# Side-chain replacements in a nanobody against a bacterial ABC transporter ATP-binding protein

Target sequence, possibly a single domain of the protein: MLRFHDATKGAIRLNGIDLRDLSQDDIRGRIAYVPQKAWLFSGTVASNLRFGNEDATEADMLHALEVAQSTFVLDQPQGLDTPVAQGGTNFSGGQRQRLAIARALMKHADLYIFDDSFSALDFKTDAALRHALQDETRDAAVLIIAQRISTILHADQIVVLKDGEIVGLGTHDELMETCEVYRAIAESQMKGGE

Starting nanobody sequence: QVQLVESGGGSVQAGGSLRLSCAASGYNFIILAAGWFRQAPGKEREGVAALRADSGNTYYADSVKGRFTVSLDNAKNTVYLQMNSLKPEDTALYYCAAIITRIRDGGLDPPEEYWGQGTQVTVSA

Structure prediction before any mutation:
Amino acid sequence: MLRFHDATKGAIRLNGIDLRDLSQDDIRGRIAYVPQKAWLFSGTVASNLRFGNEDATEADMLHALEVAQSTFVLDQPQGLDTPVAQGGTNFSGGQRQRLAIARALMKHADLYIFDDSFSALDFKTDAALRHALQDETRDAAVLIIAQRISTILHADQIVVLKDGEIVGLGTHDELMETCEVYRAIAESQMKGGE
Amino acid sequence: QVQLVESGGGSVQAGGSLRLSCAASGYNFIILAAGWFRQAPGKEREGVAALRADSGNTYYADSVKGRFTVSLDNAKNTVYLQMNSLKPEDTALYYCAAIITRIRDGGLDPPEEYWGQGTQVTVSA
Repeated sequence: MLRFHDATKGAIRLNGIDLRDLSQDDIRGRIAYVPQKAWLFSGTVASNLRFGNEDATEADMLHALEVAQSTFVLDQPQGLDTPVAQGGTNFSGGQRQRLAIARALMKHADLYIFDDSFSALDFKTDAALRHALQDETRDAAVLIIAQRISTILHADQIVVLKDGEIVGLGTHDELMETCEVYRAIAESQMKGGE
Repeated sequence: QVQLVESGGGSVQAGGSLRLSCAASGYNFIILAAGWFRQAPGKEREGVAALRADSGNTYYADSVKGRFTVSLDNAKNTVYLQMNSLKPEDTALYYCAAIITRIRDGGLDPPEEYWGQGTQVTVSA
């Protein structure tokens, strides 16, 4: 499966700092990671968001839900106390992805990593979410791991991987001209809707 | 490559205790989060306990709250699950999972999710 990364040579530098100069606790504190399959736990929306930040206020949680396009939670009678089944199985795939993003936003990080976190979203929701994320993460680096070209179309830099090796590096426009692997994927996916 | 190896499973009578260990081994890696999941025969895998390595924040399933404690020894890169007051319904194959990033040449690899092979816990009446 091909992946697209915003990274150089498979390594990520934080604000130009050599990470060998930082303690492991310092590194952990600077990263927020959203796994491809989120670890949503049985409980409530609030309890899942507090896994991201134990000290979160209601205002913090509502803000994170707004940025993550997850205000559908507030349409439920129980609001933040809305039940979450194990693995979030009482939510759609797109709702699970957005709740996982909301939980990651409870932490203010230098690097946000979204591992295939937009794949179940329709294009309008994906675009709205990524737009809201730009403002929320403007002072941080963002790494998006994606299979859909539309998700990373406007990235500052795209890393194209095939069999674990970098086969392309550049913007979307550059890769369409320089990377046969990327071009083939983009053309295949654009047939379904442009 | 990083590997997770569980140990400490076994058979115990109801009311007993077990301590599961999950050792992460490899070069230059950092655990970001870790957890324990279990799967009983004929049931789906469920999250039992989880821990964020940066804050120490924990999660526990309602069925195990007050009985199980998850912890992480960062010096040993080992995740523990202390299981007290065990019940027959705790019988399952227990899996360790961790989100781990590696450090190379002053940078980070993208984090990856790692799973152990599982350790059996059997609680008899």

The site spans helices, strands and loops of the target. Its aromatic residues Tyr33, Trp39, Phe41 and Phe51 meet mainly the nanobody's CDR2 and CDR3 loops, while its Gln24, Ile27 and Arg28 meet CDR1. Numbering runs sequentially along each chain, without an antibody scheme.

All structures and effects here come from computation, not from experiment. Each mutant is built on and compared with the template, the best design up to that point.

## Tyrosine in place of Ala50

What does tyrosine in place of Ala50 do in CDR2?

Predicted binding is much weaker. The alanine rests against the target's Phe41 and Phe51, whereas the tyrosine mutant cannot be placed on the target with confidence. There is probably too little room for another ring.

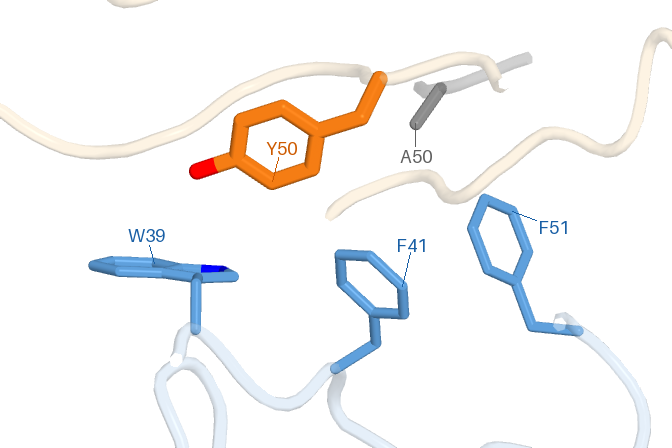
Tyrosine in place of Ala50 near target Trp39, Phe41 and Phe51, with the old side chain gray, the new one orange and target residues blue. In every panel, a dashed line is a polar contact in that particular model; some don't hold up in repeat predictions, and the text doesn't count them.

## Histidine in place of Asp105, phenylalanine in place of Gly107

How does CDR3 take histidine in place of Asp105 together with phenylalanine in place of Gly107?

The prediction is about level, and the template stays. Histidine, like the aspartate, only grazes the target. Phenylalanine settles against target Ala11 and Ile12, which glycine merely brushes, but the nanobody's Leu108 leaves target Ile27. Gain and loss may cancel.

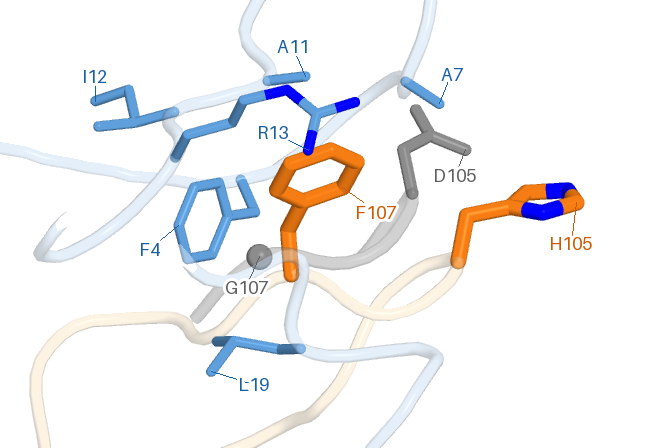
Histidine in place of Asp105 and phenylalanine in place of Gly107, with target Ala11, Ile12, Arg13 and Leu19.

## Valine in place of Ala33, glutamate in place of Asp109

What follows from valine in place of Ala33 in CDR1 and glutamate in place of Asp109 in CDR3?

This mutant comes out ahead in the prediction and becomes the template. Alanine has no lasting contact, but valine reaches target Trp39 and Phe51, whose rings suit a nonpolar branch. Glutamate gives up the aspartate's faint touch on target Gly10 and Ala11. Elsewhere, the nanobody's Asn57 gains a hydrogen bond to the backbone of target Arg50, and its Leu108 leaves target Ile27. Valine is a plausible contributor, though neither replacement is tested alone.

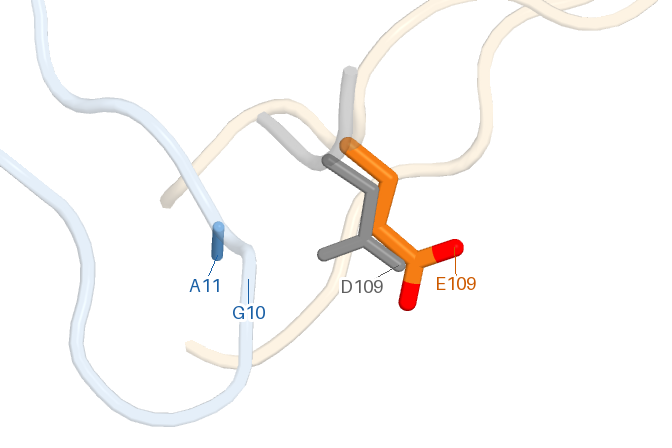
Glutamate in place of Asp109, with target Gly10 and Ala11.

## Isoleucine in place of Ala98, threonine in place of Ile99

How does a mutant with isoleucine in place of Ala98 and threonine in place of Ile99, both in CDR3, compare?

It comes out behind in the prediction. Ile99 lies against target Tyr33 and Trp39, while the smaller, polar threonine keeps only Tyr33. Position 98 loses its light touch on Trp39, and the nanobody's Val33 and Ala97 also leave that ring. Its Phe29 loses a backbone hydrogen bond to target Gln24. New packing by nanobody Ile103 and Pro110 apparently cannot compensate.

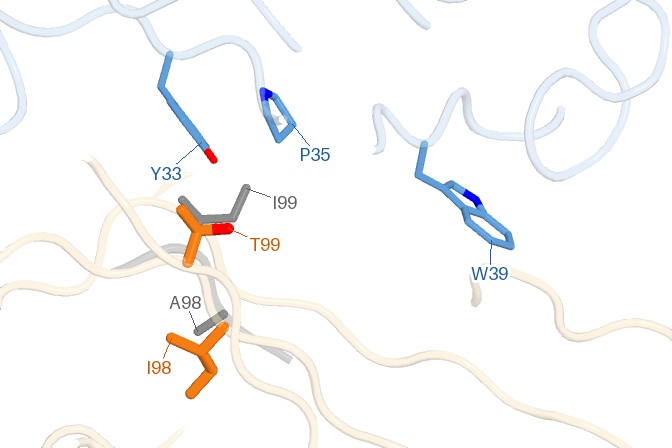
Isoleucine in place of Ala98 and threonine in place of Ile99, with target Tyr33, Pro35 and Trp39.

## Aspartate in place of Leu51, serine in place of Ala53

What happens with aspartate in place of Leu51 and serine in place of Ala53 in CDR2?

Predicted binding is far weaker. The direct contacts do not explain this: position 51 still skims target Phe51, and position 53 still meets target Arg28. The nanobody's Arg52 gains backbone partners on the target, but its Val33 and Ala97 lose target Trp39 and its Asn57 loses the bond to target Arg50. The polar pair may disturb how the loop sits.

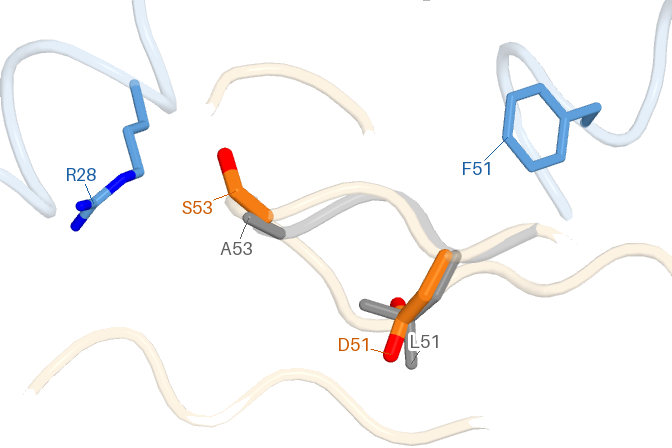
Aspartate in place of Leu51 and serine in place of Ala53, with target Arg28 and Phe51.

## Lysine in place of Tyr59

What is the effect of lysine in place of Tyr59 in CDR2?

The mutant falls far behind in the prediction. Tyrosine lies on target Phe41 and Phe51 and hydrogen-bonds to both the side chain and backbone of target Ser42. Lysine keeps the rings and the backbone bond and reaches target Ser47, but the nanobody shifts position. A charge is probably unwelcome beside these nonpolar rings.

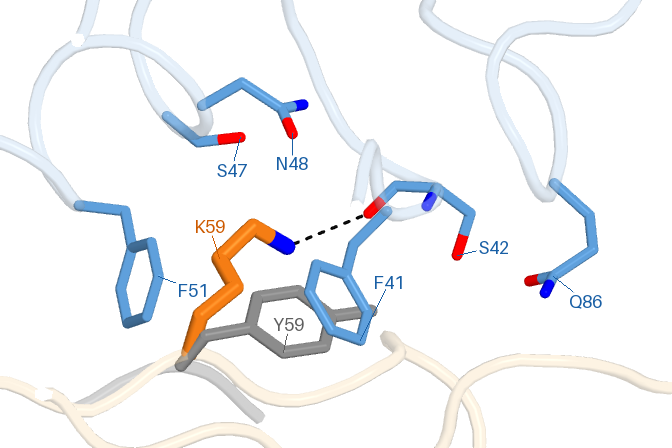
Lysine in place of Tyr59, with target Phe41, Ser42, Ser47 and Phe51.

## Isoleucine in place of Thr101, threonine in place of Glu113

Where do isoleucine in place of Thr101 and threonine in place of Glu113, both in CDR3, leave the design?

Predicted binding is stronger, and both enter the template. Isoleucine lightly touches target Ile31, where the old threonine has no stable contact. Position 113 still rests on target Trp39 but loses its hydrogen bond to it. These small contact changes hardly explain the gain. Extra nonpolar surface or the removal of a charge beside the ring could each help.

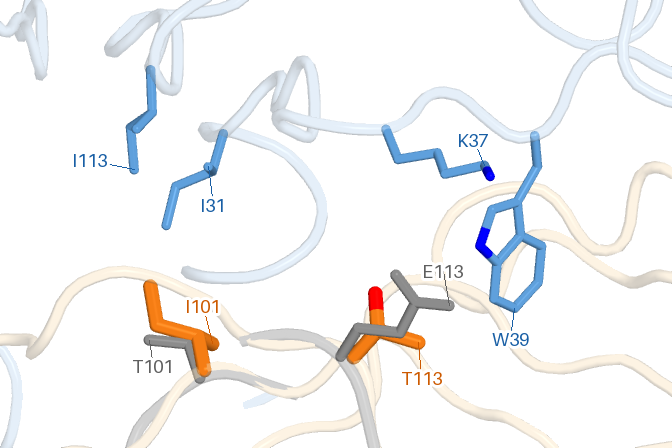
Isoleucine in place of Thr101 and threonine in place of Glu113, with target Ile31 and Trp39.

## Alanine in place of Leu51

What does alanine in place of Leu51 do in CDR2?

The prediction hardly moves, so leucine stays. Both side chains only skim target Phe51, and the nanobody's Asn74 adds packing on target Arg28. Leucine's bulk seems dispensable, which suggests that the earlier aspartate and serine mutant suffers from something other than lost size.

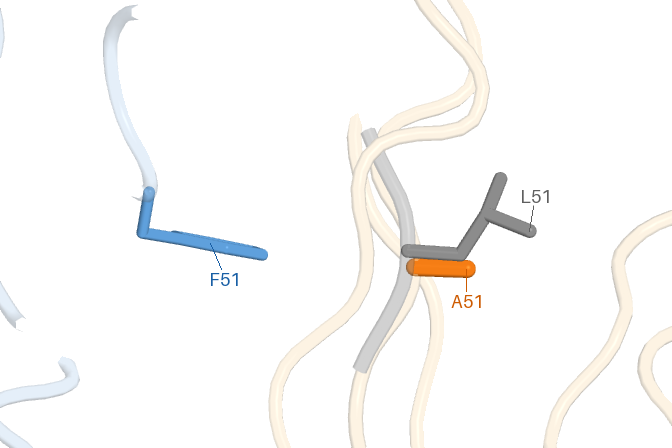
Alanine in place of Leu51, with target Phe51.

## Alanine in place of Gly35

How does the design respond to alanine in place of Gly35 in CDR1?

Predicted binding is essentially unchanged, and glycine is retained. The added methyl turns a glancing contact with target Trp39 into real packing. It may add little because several nanobody residues already cover that ring.

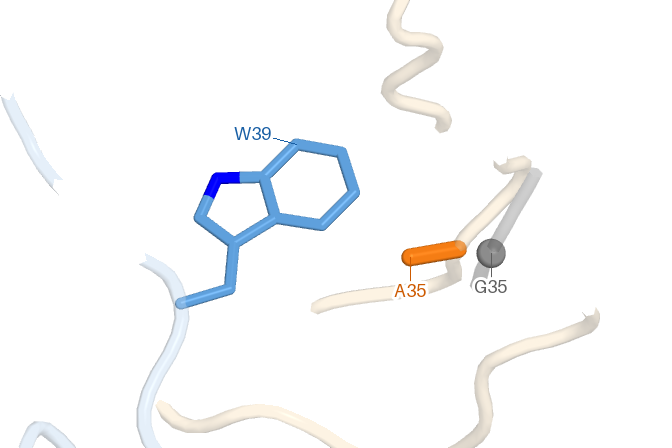
Alanine in place of Gly35, with target Trp39.

## Arginine in place of Tyr59, valine in place of Ile99

What comes of arginine in place of Tyr59 in CDR2 with valine in place of Ile99 in CDR3?

This mutant comes out far behind in the prediction. Arginine keeps target Phe41 and Phe51 and trades the bond to target Ser42 for a salt bridge to Glu54 and bonds to the backbone of Ser47 and Arg50. Valine keeps target Tyr33 but loses Trp39. The nanobody's Val33 and Ala97 lose Trp39 too, and Val33 also leaves Phe51. Either replacement could be responsible, and the new polar bonds do not rescue the pair.

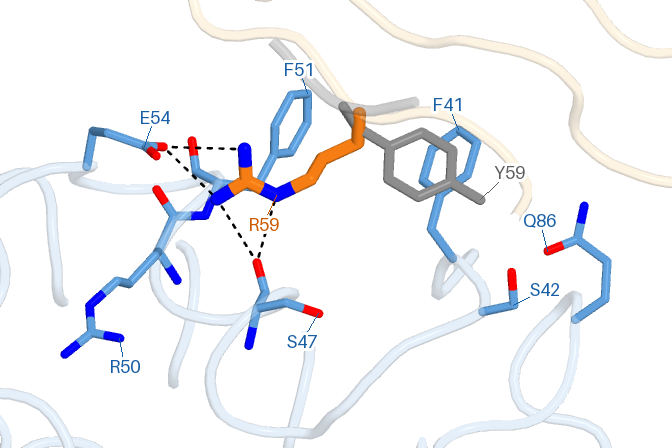
Arginine in place of Tyr59, with target Phe41, Ser47, Arg50, Phe51 and Glu54.

## Leucine in place of Phe29, glutamate in place of Tyr59

How do leucine in place of Phe29 in CDR1 and glutamate in place of Tyr59 in CDR2 fare?

Predicted binding is weaker. Position 29 loses its backbone hydrogen bond to target Gln24. Glutamate stays on target Phe41 and Phe51 but bonds to Ser47 instead of Ser42. The nanobody shifts, gaining contacts through its Arg52 and Asp62 while its Pro111 loses a backbone bond to target Tyr33. A charge of either sign may suit position 59 poorly, though the leucine could share the blame.

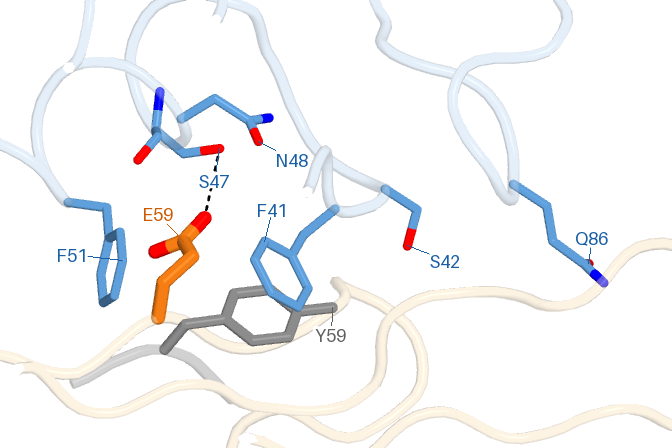
Glutamate in place of Tyr59, with target Phe41, Ser42, Ser47 and Phe51.

## Valine in place of Tyr59

What is the effect of valine in place of Tyr59 in CDR2?

The mutant comes out ahead in the prediction and is the new template. Valine keeps target Phe41 and Phe51 without tyrosine's hydrogen bond to Ser42, which now bonds to the backbone of nanobody Asp62. The nanobody's Ala50 gains target Trp39 and its Ile99 gains target Pro35, although its Thr113 leaves Trp39. A compact, uncharged side chain probably lets the surrounding surfaces fit more closely.

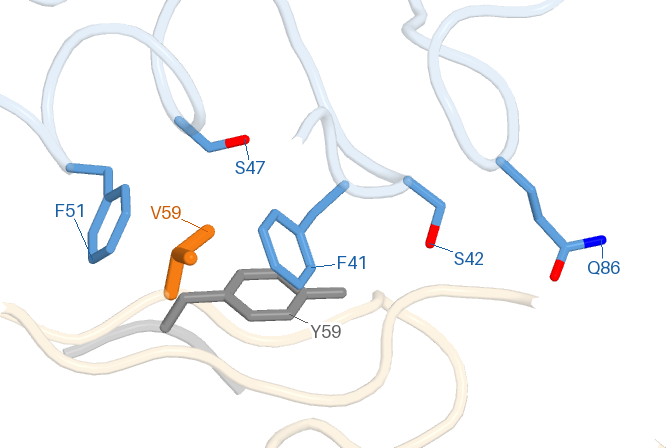
Valine in place of Tyr59, with target Phe41, Ser42 and Phe51.

## Leucine in place of Ile99

What happens in CDR3 with leucine in place of Ile99?

Predicted binding is much weaker. Isoleucine touches target Tyr33, Pro35 and Trp39, but leucine holds only Tyr33. The nanobody's Val33 and Ala97 again lose Trp39, despite a new backbone bond from its Gly47 to target Gln86. Threonine, valine and leucine all show this loss of Trp39, suggesting that both isoleucine's length and its branching near the backbone matter.

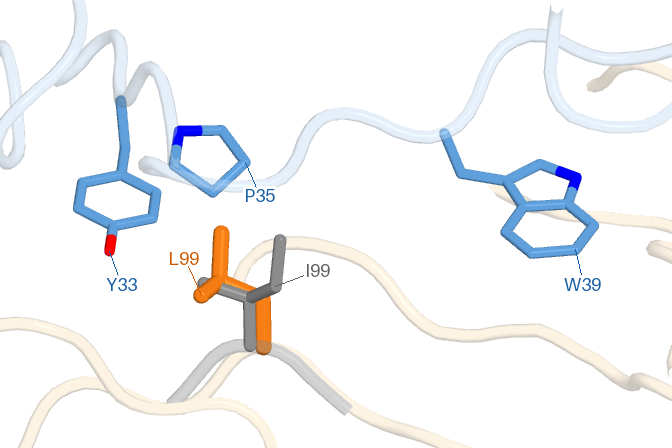
Leucine in place of Ile99, with target Tyr33, Pro35 and Trp39.

## Isoleucine in place of Leu32

What does isoleucine in place of Leu32 do in CDR1?

The two are about even in the prediction, and the template is kept. Leucine lies against target Arg28, whereas isoleucine lies against target Tyr33. One contact seems to substitute for the other.

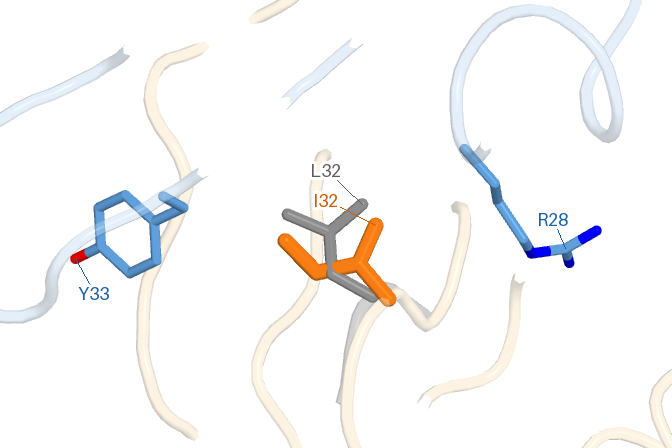
Isoleucine in place of Leu32, with target Arg28 and Tyr33.

## Valine in place of Ala50, histidine in place of Val59

How does CDR2 take valine in place of Ala50 with histidine in place of Val59?

The prediction puts this mutant far behind. Both positions keep target Phe41 and Phe51, but position 50 loses Trp39, while histidine reaches out to bond with Ser47. The nanobody's Arg52 gains a hydrogen bond, but its Asp62 loses target Ser42 and its Ile99 loses target Pro35. Two larger side chains may crowd the patch, though their effects cannot be separated.

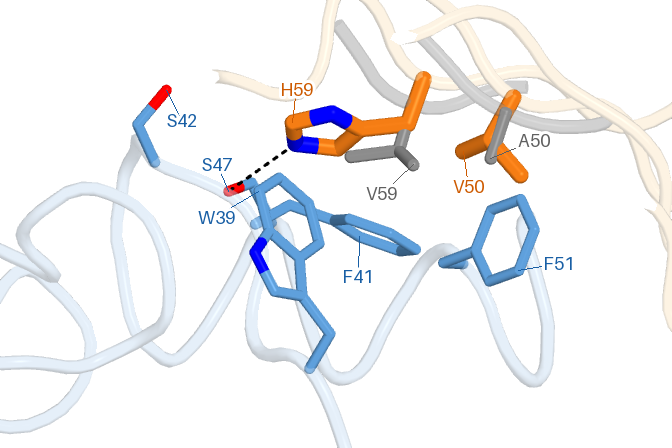
Valine in place of Ala50 and histidine in place of Val59, with target Trp39, Phe41, Ser47 and Phe51.

## Alanine in place of Pro111

What follows from alanine in place of Pro111 in CDR3?

Predicted binding is weaker. Proline rests on target Tyr33 and Ile113, and alanine keeps only Tyr33. The nanobody's Arg104, Gly106 and Leu108 pick up contacts, but these apparently do not make up for proline's packing and its stiffening of the loop.

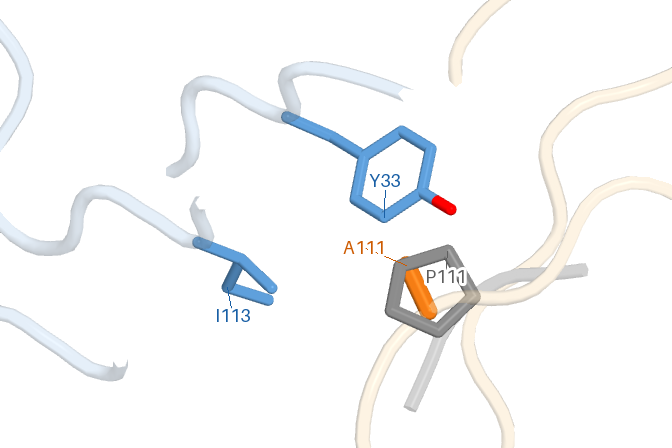
Alanine in place of Pro111, with target Tyr33 and Ile113.

## The resulting design

The best design carries Val33, Val59, Ile101, Glu109 and Thr113. It comes out far ahead of the starting nanobody in the prediction, with a confidently modelled interface.

Its sequence is: QVQLVESGGGSVQAGGSLRLSCAASGYNFIILVAGWFRQAPGKEREGVAALRADSGNTVYADSVKGRFTVSLDNAKNTVYLQMNSLKPEDTALYYCAAIIIRIRDGGLEPPETYWGQGTQVTVSA

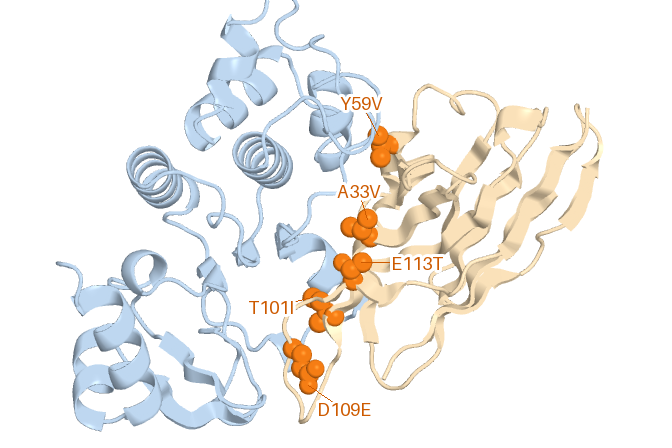
The whole final complex, with the target pale blue, the nanobody pale orange and the side chains that differ from the start as orange spheres.

## What this target wants from a binder

The predictions favor closely fitted nonpolar side chains around the target's Tyr33, Trp39, Phe41 and Phe51. On the nanobody, that means alanine at 50, compact valine at 59, isoleucine specifically at 99 and proline at 111. Val33, Ile101 and Thr113 belong to favorable pairs, without individual proof.

Around this core, the model keeps nanobody Ile30, Ile31 and Asn74 on target Arg28, a salt bridge from nanobody Asp54 to target Lys107, and bonds from nanobody Asn57 to the target backbone. None of these positions is varied. Nanobody positions 32, 35 and 51 tolerate the nonpolar replacements tried.

The predictions argue against bulk at 50, charged or larger polar replacements at 59, even close relatives of isoleucine at 99, and aspartate at 51 paired with serine at 53. Above all, they disfavor loosening the packing around target Trp39, even when new hydrogen bonds or a salt bridge appear elsewhere.